The target is adenosine kinase from Schistosoma.

Target sequence: MRNLPEGYVFGMGNPLLDILVDADDYMYERYELQKDNAILAEEKHMEIYEEIQKRKDAKYVAGGATLNTVKMIQWILQKPFVCSYVGCIGSDLPGKYIKNDCRGLDVLTDFQITTKPLKTGKVAILISENLRSMVTYLGAACDLSLAHIEQPHVWSLVEKAQVYYIAVSLNCVI

Starting binder, a nanobody numbered sequentially along its chain: EVQLVESGGGLVQAGGSLRLSCVASGIDISDDLLAWYRQPPGNERDWVATIFKTFRLYADSVKGRFTVSRDNAKNTLYLQMNSLEPEDTATYYCWDEDNNIWGQGTLVTVSS

In silico complex, binder last:
């Protein structure tokens, strides 16, 4: 396992910035949230992201299901550049944070930057004792295109890999 | 003033070698993702090679012939080009992806 070649694993999915806060009952009531649940953001939830980003206790973690797997593989192997990752982010501070976090773990990234008026995807994670409630805005993550993947510098990563971890989100289609 | 400046281009016979340099000023490129691109006459700019820390990636057309490297002490990116072919004739550009800065290019002409 430790001697896997560079670029062996290719990951593709929805890069998201996780924003974690300790929540009180007022926040769950205001946004009509259950304490142990995961949902996609609806119109009534959209103010949550700005609200929690103002909190002193807010913590930020680069996330997304496939990205978390890629980061774990990279961490376990203790060898740089085994994993690559492709997804779509916005031209904003959350997108830069995700990119820098991946590079700090020596993950080979080739993010598409959306040209649409979309922000980088985010997850509000409200923590109460042992329970968490997750509210996801997919945003730019849904804008990943075949055209980006087919560019030679991206496609070379695809061809170099032997293992593929690809997430398909039906929510981007809907 | 922030800039990347390529040098080392010129006229060379097929089978020959050249070493291109890209010197950065006004920024430190030591941990940046850097790339070489080339633009053949009358054509679009094509990716040649990428370097990030010790990771190196090459276009199929140059694998085994070109080597990308960096010297962080000199803030410089290199492209060693061996076994040059007429099809390698192009203007070569360096690119810093993290700062989105391109050099002005250096012309390489490979004669038969």
């Amino acid at each position: 396992m430790r001697n896997l070649p560079e670029g062996y694993v290719f990951g593709m999915g929805n890069p998201l910035l996780d924003i974690l806060v300790d929540a009180d009952d007022y926040m769950y009531e205001r946004y009509e949230l259950q304490k142990d649940n995961a949902i996609l953001a609806e119109e009534k939830h959209m103010e949550i992201y700005e609200e929690i980003q103002k909190r002193k206790d807010a913590k930020y973690v680069a996330g997304g299901a496939t990205l978390n797997t890629v980061k774990m593989i990279q961490w376990i192997l203790q060898k740089p550049f085994v994993c690559s990752y492709v997804g779509c982010i916005g031209s904003d501070l959350p997108g830069k944070y995700i990119k820098n976090d991946c590079r700090g773990l020596d993950v080979l990234t080739d993010f598409q930057i959306t040209t649409k008026p979309l922000k980088t995807g985010k997850v509000a994670i409200l923590i109460s004792e042992n329970l968490r409630s997750m509210v996801t805005y997919l945003g730019a993550a849904c804008d990943l295109s075949l055209a980006h993947i087919e560019q030679p510098h991206v496609w070379s990563l695809v061809e170099k890999a032997q293992v593929y971890y690809i997430a398909v989100s039906l929510n981007c289609v809907i | 003033e922030v800039q990347l400046v390529e040098s080392g281009g010129g006229l060379v016979q097929a089978g020959g070698s050249l070493r291109l340099s890209c010197v950065a000023s006004g920024i430190d490129i030591s941990d940046d993702l850097l790339a070489w691109y080339r633009q053949p006459p009358g054509n679009e700019r094509d990716w040649v090679a990428t370097i990030f820390k010790t990771f190196r990636l090459y276009a199929d057309s140059v694998k085994g012939r070109f080597t990308v490297s960096r010297d962080n002490a000199k803030n410089t990116l290199y492209l060693q080009m061996n076994s040059l072919e007429p099809e390698d004739t192009a203007t070569y550009y360096c690119w810093d992806e993290d700062n989105n800065i391109w050099g002005q290019g250096t012309l390489v002409t490979v004669s038969s």

All structures and outcomes here are computed rather than measured, with each change's effect inferred from a prediction of the complex.

## Step 1: position 52

Is there any binding benefit from changing F to M at position 52, in CDR2?

Yes, a predicted benefit, and M52 enters the running best. F52 rests against the target's F81 and R103, and M52 keeps both while also reaching L108. Nearby, the binder's D31 and K53 gain hydrogen bonds to R103. A flexible, nonpolar chain may fit this spot better than a rigid ring.

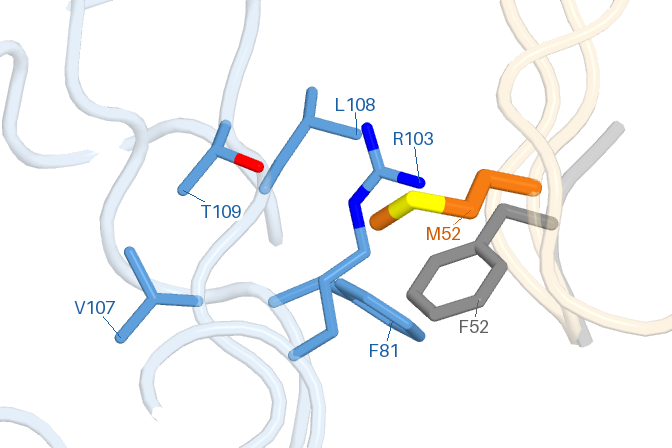
F to M at position 52 beside the target's F81, R103 and L108, with the old side chain gray, the new one orange and target residues blue. Throughout, dashed lines are the polar contacts of just the one model drawn; only those that persist from model to model count as bonds in the text.

## Step 2: position 98

What does changing D to W at position 98, in CDR3, do to binding?

It greatly impairs predicted binding, so D98 stays. D98 forms salt bridges with the target's K99 and R103, whereas the variant cannot be placed with confidence. A large, neutral ring is probably a poor partner for these two positive charges.

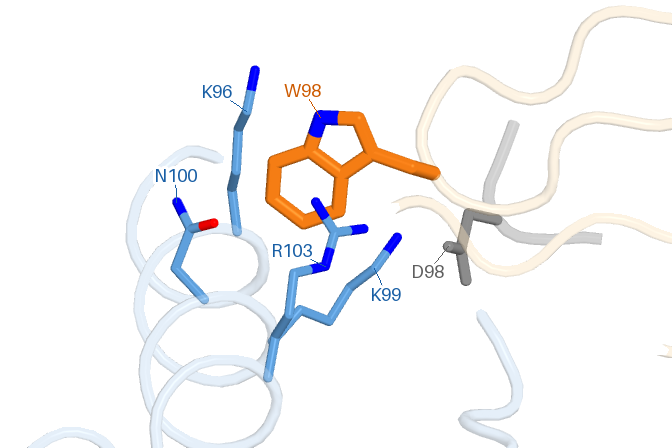
D to W at position 98, with the target's K99 and R103.

## Step 3: position 52

Does the variant with M to K at position 52 enhance binding?

No, it reduces predicted binding, and M52 is kept. K52 still touches the target's F81 and L108, but it replaces packing against R103 with a close approach of like charges. The binder's K53 also loses its hydrogen bond to the R103 backbone. Repulsion is the likely cost.

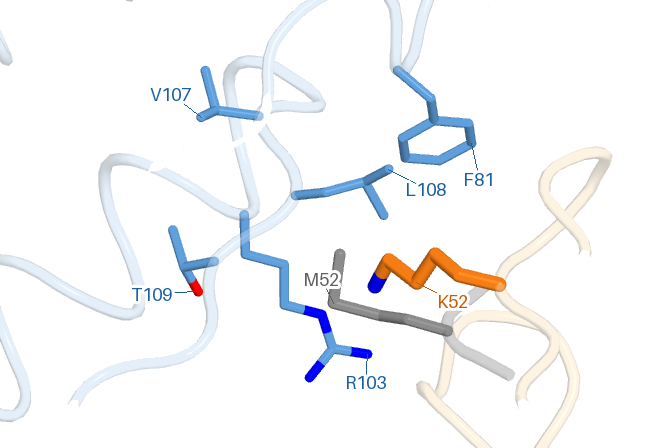
M to K at position 52, with the target's F81, R103 and L108.

## Step 4: position 55

Does binding benefit from changing F to Q at position 55, in CDR2?

No, the change is a major predicted liability and is dropped. F55 lies against the target's E6, F81, L108 and L157, a largely hydrophobic patch. With Q55, no reliable complex emerges. A polar amide presumably cannot stand in for the ring's broad, nonpolar surface.

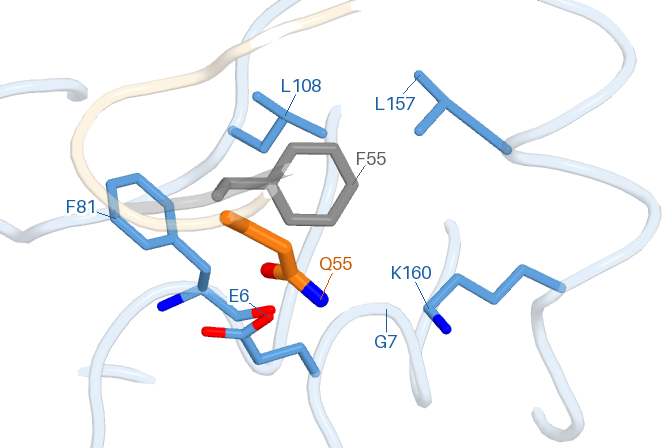
F to Q at position 55, laid onto the earlier design's pose, with the target's E6, F81, L108 and L157.

## Step 5: position 55

How does changing F to R at position 55 affect binding?

It severely impairs binding in the model, and F55 remains. Arginine could in principle pair with the target's E6, but the variant has no dependable placement. Putting a charge among the target's F81, L108 and L157, with K160 nearby, probably outweighs any such attraction.

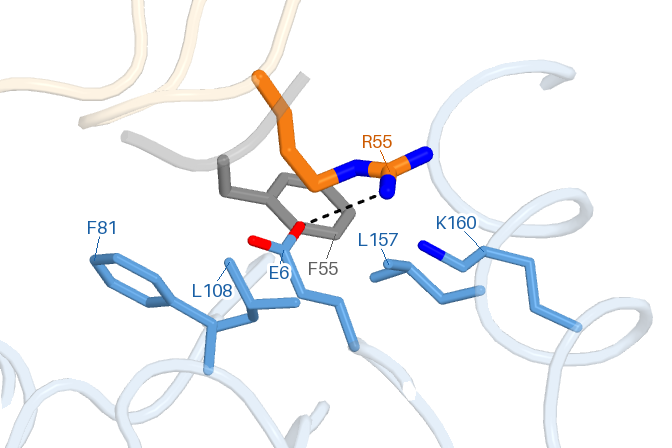
F to R at position 55, with the target's E6, F81, L108, L157 and K160.

## Step 6: position 53

Does changing K to W at position 53, in CDR2, enhance binding?

No, predicted binding falls sharply, and the running best stands. K53 leans on the target's F81, hydrogen-bonds to the R103 backbone and forms a salt bridge with D106. The model cannot settle on a complex for W53. Tryptophan has no charge to offer D106, and its bulk may also be hard to accommodate.

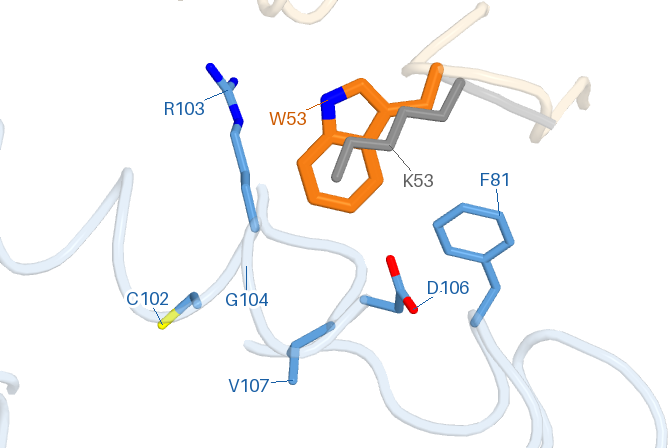
K to W at position 53, with the target's F81, R103 and D106.

## Step 7: position 97

Is anything gained by changing E to K at position 97, in CDR3?

Yes, binding is predicted to benefit, and K97 joins M52 in the running best. E97 hydrogen-bonds to the target's H153 but sits close to the like-charged D110. K97 instead packs against D110, forms a salt bridge with it and hydrogen-bonds to the backbone of the target's F111. Turning repulsion into attraction appears to outweigh losing the H153 contact and the salt bridge from the binder's D98 to K99.

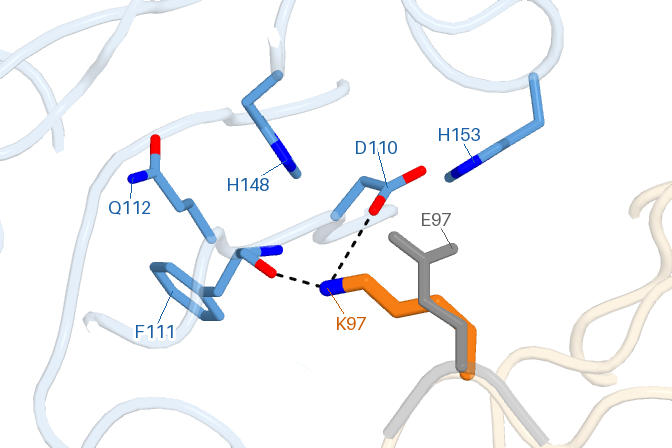
E to K at position 97, with the target's D110, F111 and H153.

## Step 8: position 98

What happens to binding when D changes to Q at position 98?

Predicted binding is greatly impaired, so D98 is retained. In the running best, D98 makes a salt bridge with the target's R103, while the Q98 variant yields no trustworthy arrangement. Glutamine is polar and much smaller than tryptophan, which suggests that the missing charge matters beyond any problem of bulk.

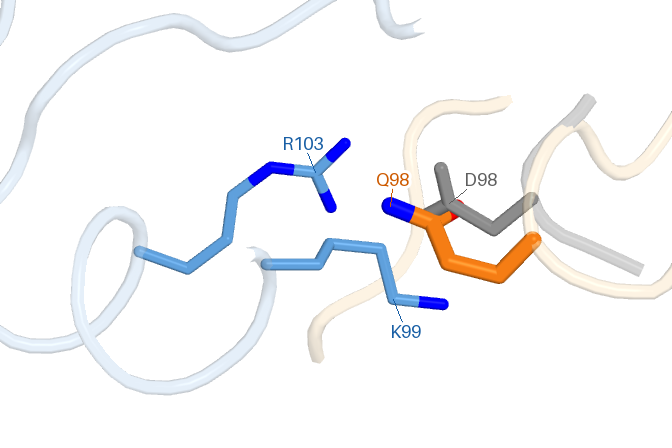
D to Q at position 98, laid onto the earlier design's pose, with the target's K99 and R103.

## Step 9: position 32

Does the variant with D to E at position 32, in CDR1, bind better?

No, predicted binding is essentially unaltered, and D32 stays. D32 only grazes the target's R103, and the longer E32 just brushes K99 and R103. Neither forms a salt bridge, so extra reach seems to matter little at this edge of the interface.

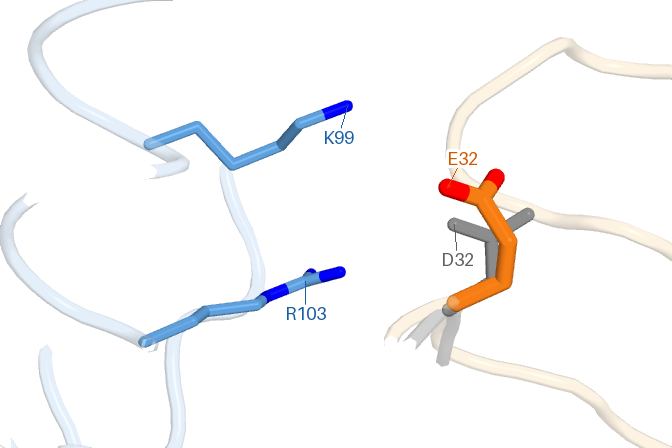
D to E at position 32, with the target's K99 and R103.

## Step 10: position 53

Is there a binding benefit from changing K to I at position 53?

None. It is a large predicted liability and is set aside. I53 keeps the contact with the target's F81 but loses the D106 salt bridge and the hydrogen bond to the R103 backbone. The binder's M52 also slips away from F81 and R103 toward L157. Nonpolar packing alone appears insufficient, and the branched side chain may disturb its neighbor.

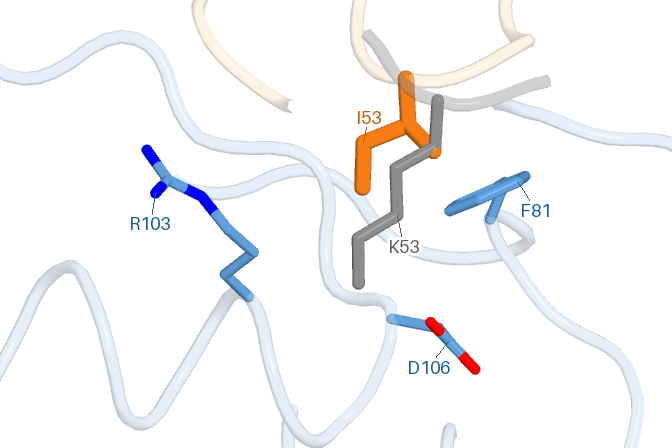
K to I at position 53, with the target's F81, R103 and D106.

## Step 11: position 98

What does changing D to S at position 98 do to binding?

It strongly impairs modelled binding, and D98 is kept. Serine cannot reproduce the salt bridge to the target's R103, and the variant's position on the target is uncertain. Large, medium and small neutral residues have now all fared badly here, pointing to a need for negative charge.

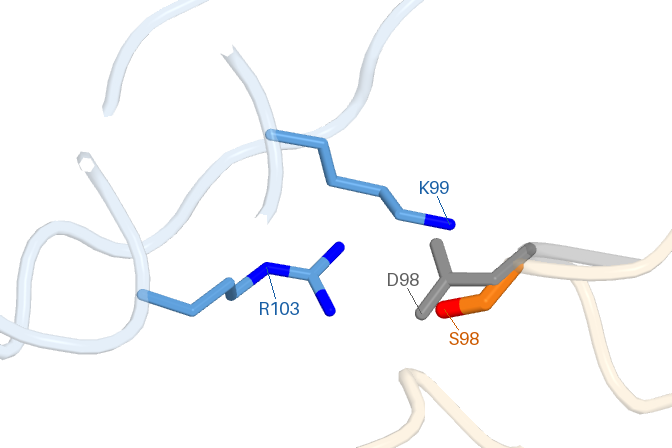
D to S at position 98, laid onto the earlier design's pose, with the target's K99 and R103.

## Step 12: position 55

Does changing F to P at position 55 enhance binding?

No, it greatly reduces predicted binding, leaving F55 in place. P55 touches the target's E6, F81 and L108 but misses L157 and K160, which F55 reaches in the running best. The binder's M52 loses F81, and K53 loses its hydrogen bond to R103. Proline covers less of the patch and may also distort the loop.

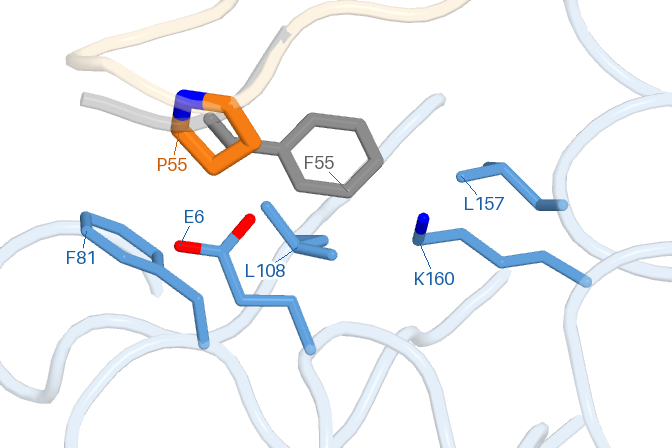
F to P at position 55, with the target's E6, F81, L108, L157 and K160.

## Step 13: position 55

Does binding gain anything from changing F to L at position 55?

No, this is a serious predicted liability, and F55 stays. L55 retains contact with the target's E6, L108 and K160 but loses F81 and L157. Being hydrophobic seems not to be enough, as spanning the patch probably takes the size and flat shape of an aromatic ring.

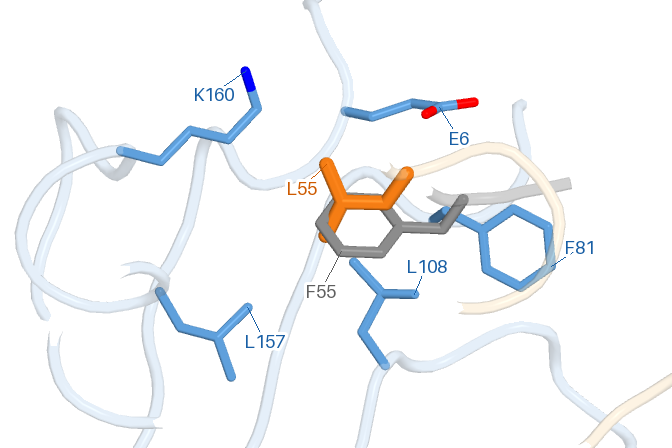
F to L at position 55, with the target's E6, F81, L108, L157 and K160.

## Step 14: position 53

How does changing K to R at position 53 affect binding?

It enhances predicted binding, and R53 joins M52 and K97 in the running best. R53 preserves lysine's contact with the target's F81, its hydrogen bond to the R103 backbone and its salt bridge with D106. It also packs against R103. The broad guanidinium group plausibly adds contact surface while keeping the useful charge.

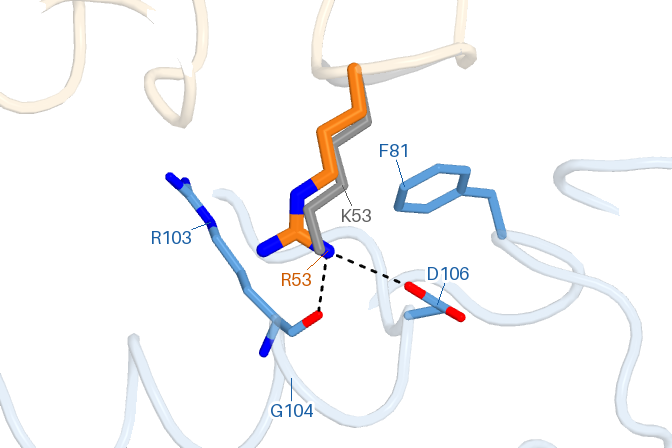
K to R at position 53, with the target's F81, R103 and D106.

## Step 15: position 55

Does the variant with F to I at position 55 enhance binding?

No, computed binding drops steeply, and the change is discarded. F55 covers the target's E6, F81, L108 and L157, while I55 gives no convincing complex. As with leucine, a smaller aliphatic side chain appears unable to replace the ring.

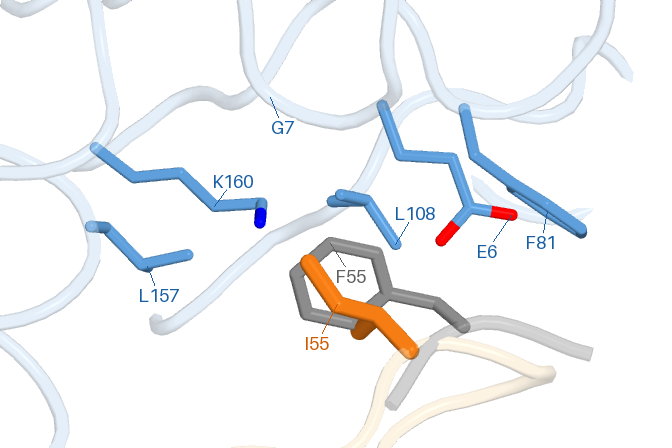
F to I at position 55, with the target's E6, F81, L108 and L157.

## Step 16: position 33

Is there any binding benefit from changing L to I at position 33, in CDR1?

None. It is a predicted liability, so L33 remains. Both residues pack against the target's D110, so that contact does not explain the result. Elsewhere, the binder's Y37 loses a hydrogen bond to H153, M52 trades F81 for L157, and D31 swaps its hydrogen bond to R103 for a salt bridge. Branching closer to the backbone may shift the surrounding fit unfavorably.

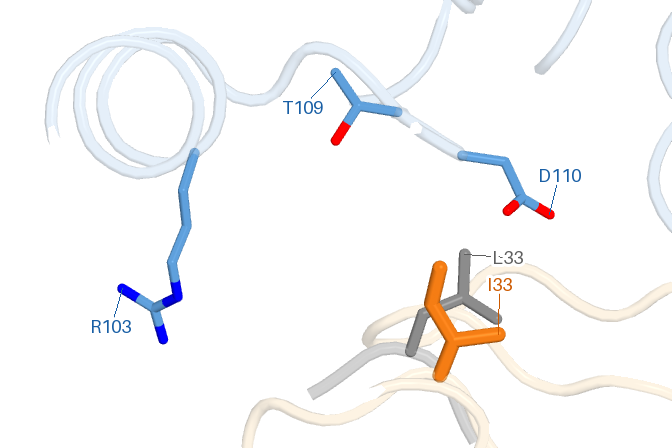
L to I at position 33, with the target's R103 and D110.

## Step 17: position 53

What does changing R to G at position 53 do to binding?

It impairs predicted binding, and R53 is retained. G53 hardly meets the target's F81 and loses all of arginine's contacts with R103 and D106. Yet the setback is milder than with tryptophan or isoleucine, suggesting that those residues bring a poor fit on top of the lost charge.

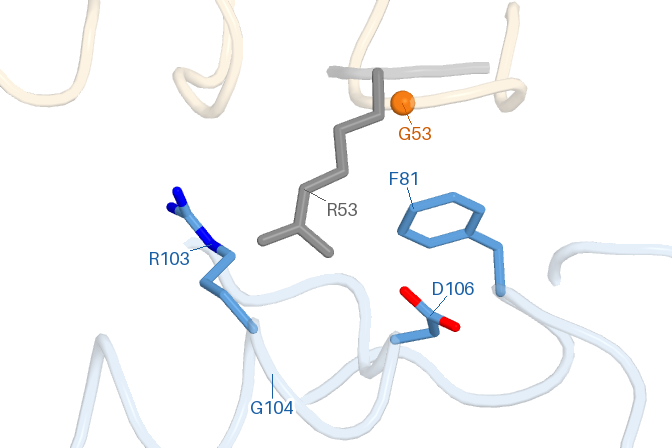
R to G at position 53, with the target's F81, R103 and D106.

## Step 18: position 53

Does changing R to N at position 53 enhance binding?

No, it reduces predicted binding, so R53 stays. N53 rests against the target's F81 but lacks arginine's contacts with R103 and D106. Although polar, asparagine is probably too short for the backbone hydrogen bond, and it has no charge for the salt bridge.

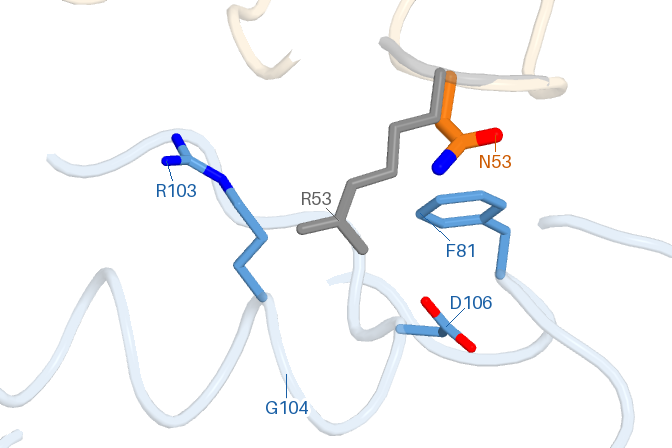
R to N at position 53, with the target's F81, R103 and D106.

## What this target wants

The best design overall carries F to M at position 52, K to R at position 53 and E to K at position 97. Its modelled interface is confident, and its predicted binding is far better than the starting design's.

Final sequence: EVQLVESGGGLVQAGGSLRLSCVASGIDISDDLLAWYRQPPGNERDWVATIMRTFRLYADSVKGRFTVSRDNAKNTLYLQMNSLEPEDTATYYCWDKDNNIWGQGTLVTVSS

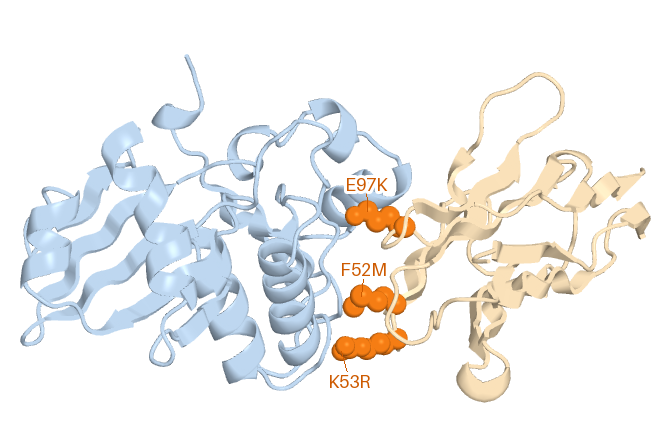
The whole final complex, with the target pale blue, the binder pale orange and the side chains that differ from the start shown as orange spheres.

The predictions favor a nonpolar center in the binder's CDR2. Position 55 needs its phenylalanine ring across the target's E6, F81, L108 and L157, and position 52 does best with flexible methionine against F81, R103 and L108.

They also favor matched charges: a long, positive residue at binder position 53, preferably arginine, for the target's D106; lysine at 97 for D110; and aspartate at 98 for R103. Leucine is preferred to isoleucine at 33, while 32 accepts either acidic residue. The binder's Y37, W47, L57 and W95 contact the target's helical stretch from P152 to K160, but their preferences are untested.

The predictions argue against replacing the ring at 55 with a polar, charged or smaller nonpolar residue, removing the charge at 53 or 98, and placing like charges together, whether a positive residue at 52 beside the target's R103 or a negative one at 97 beside its D110.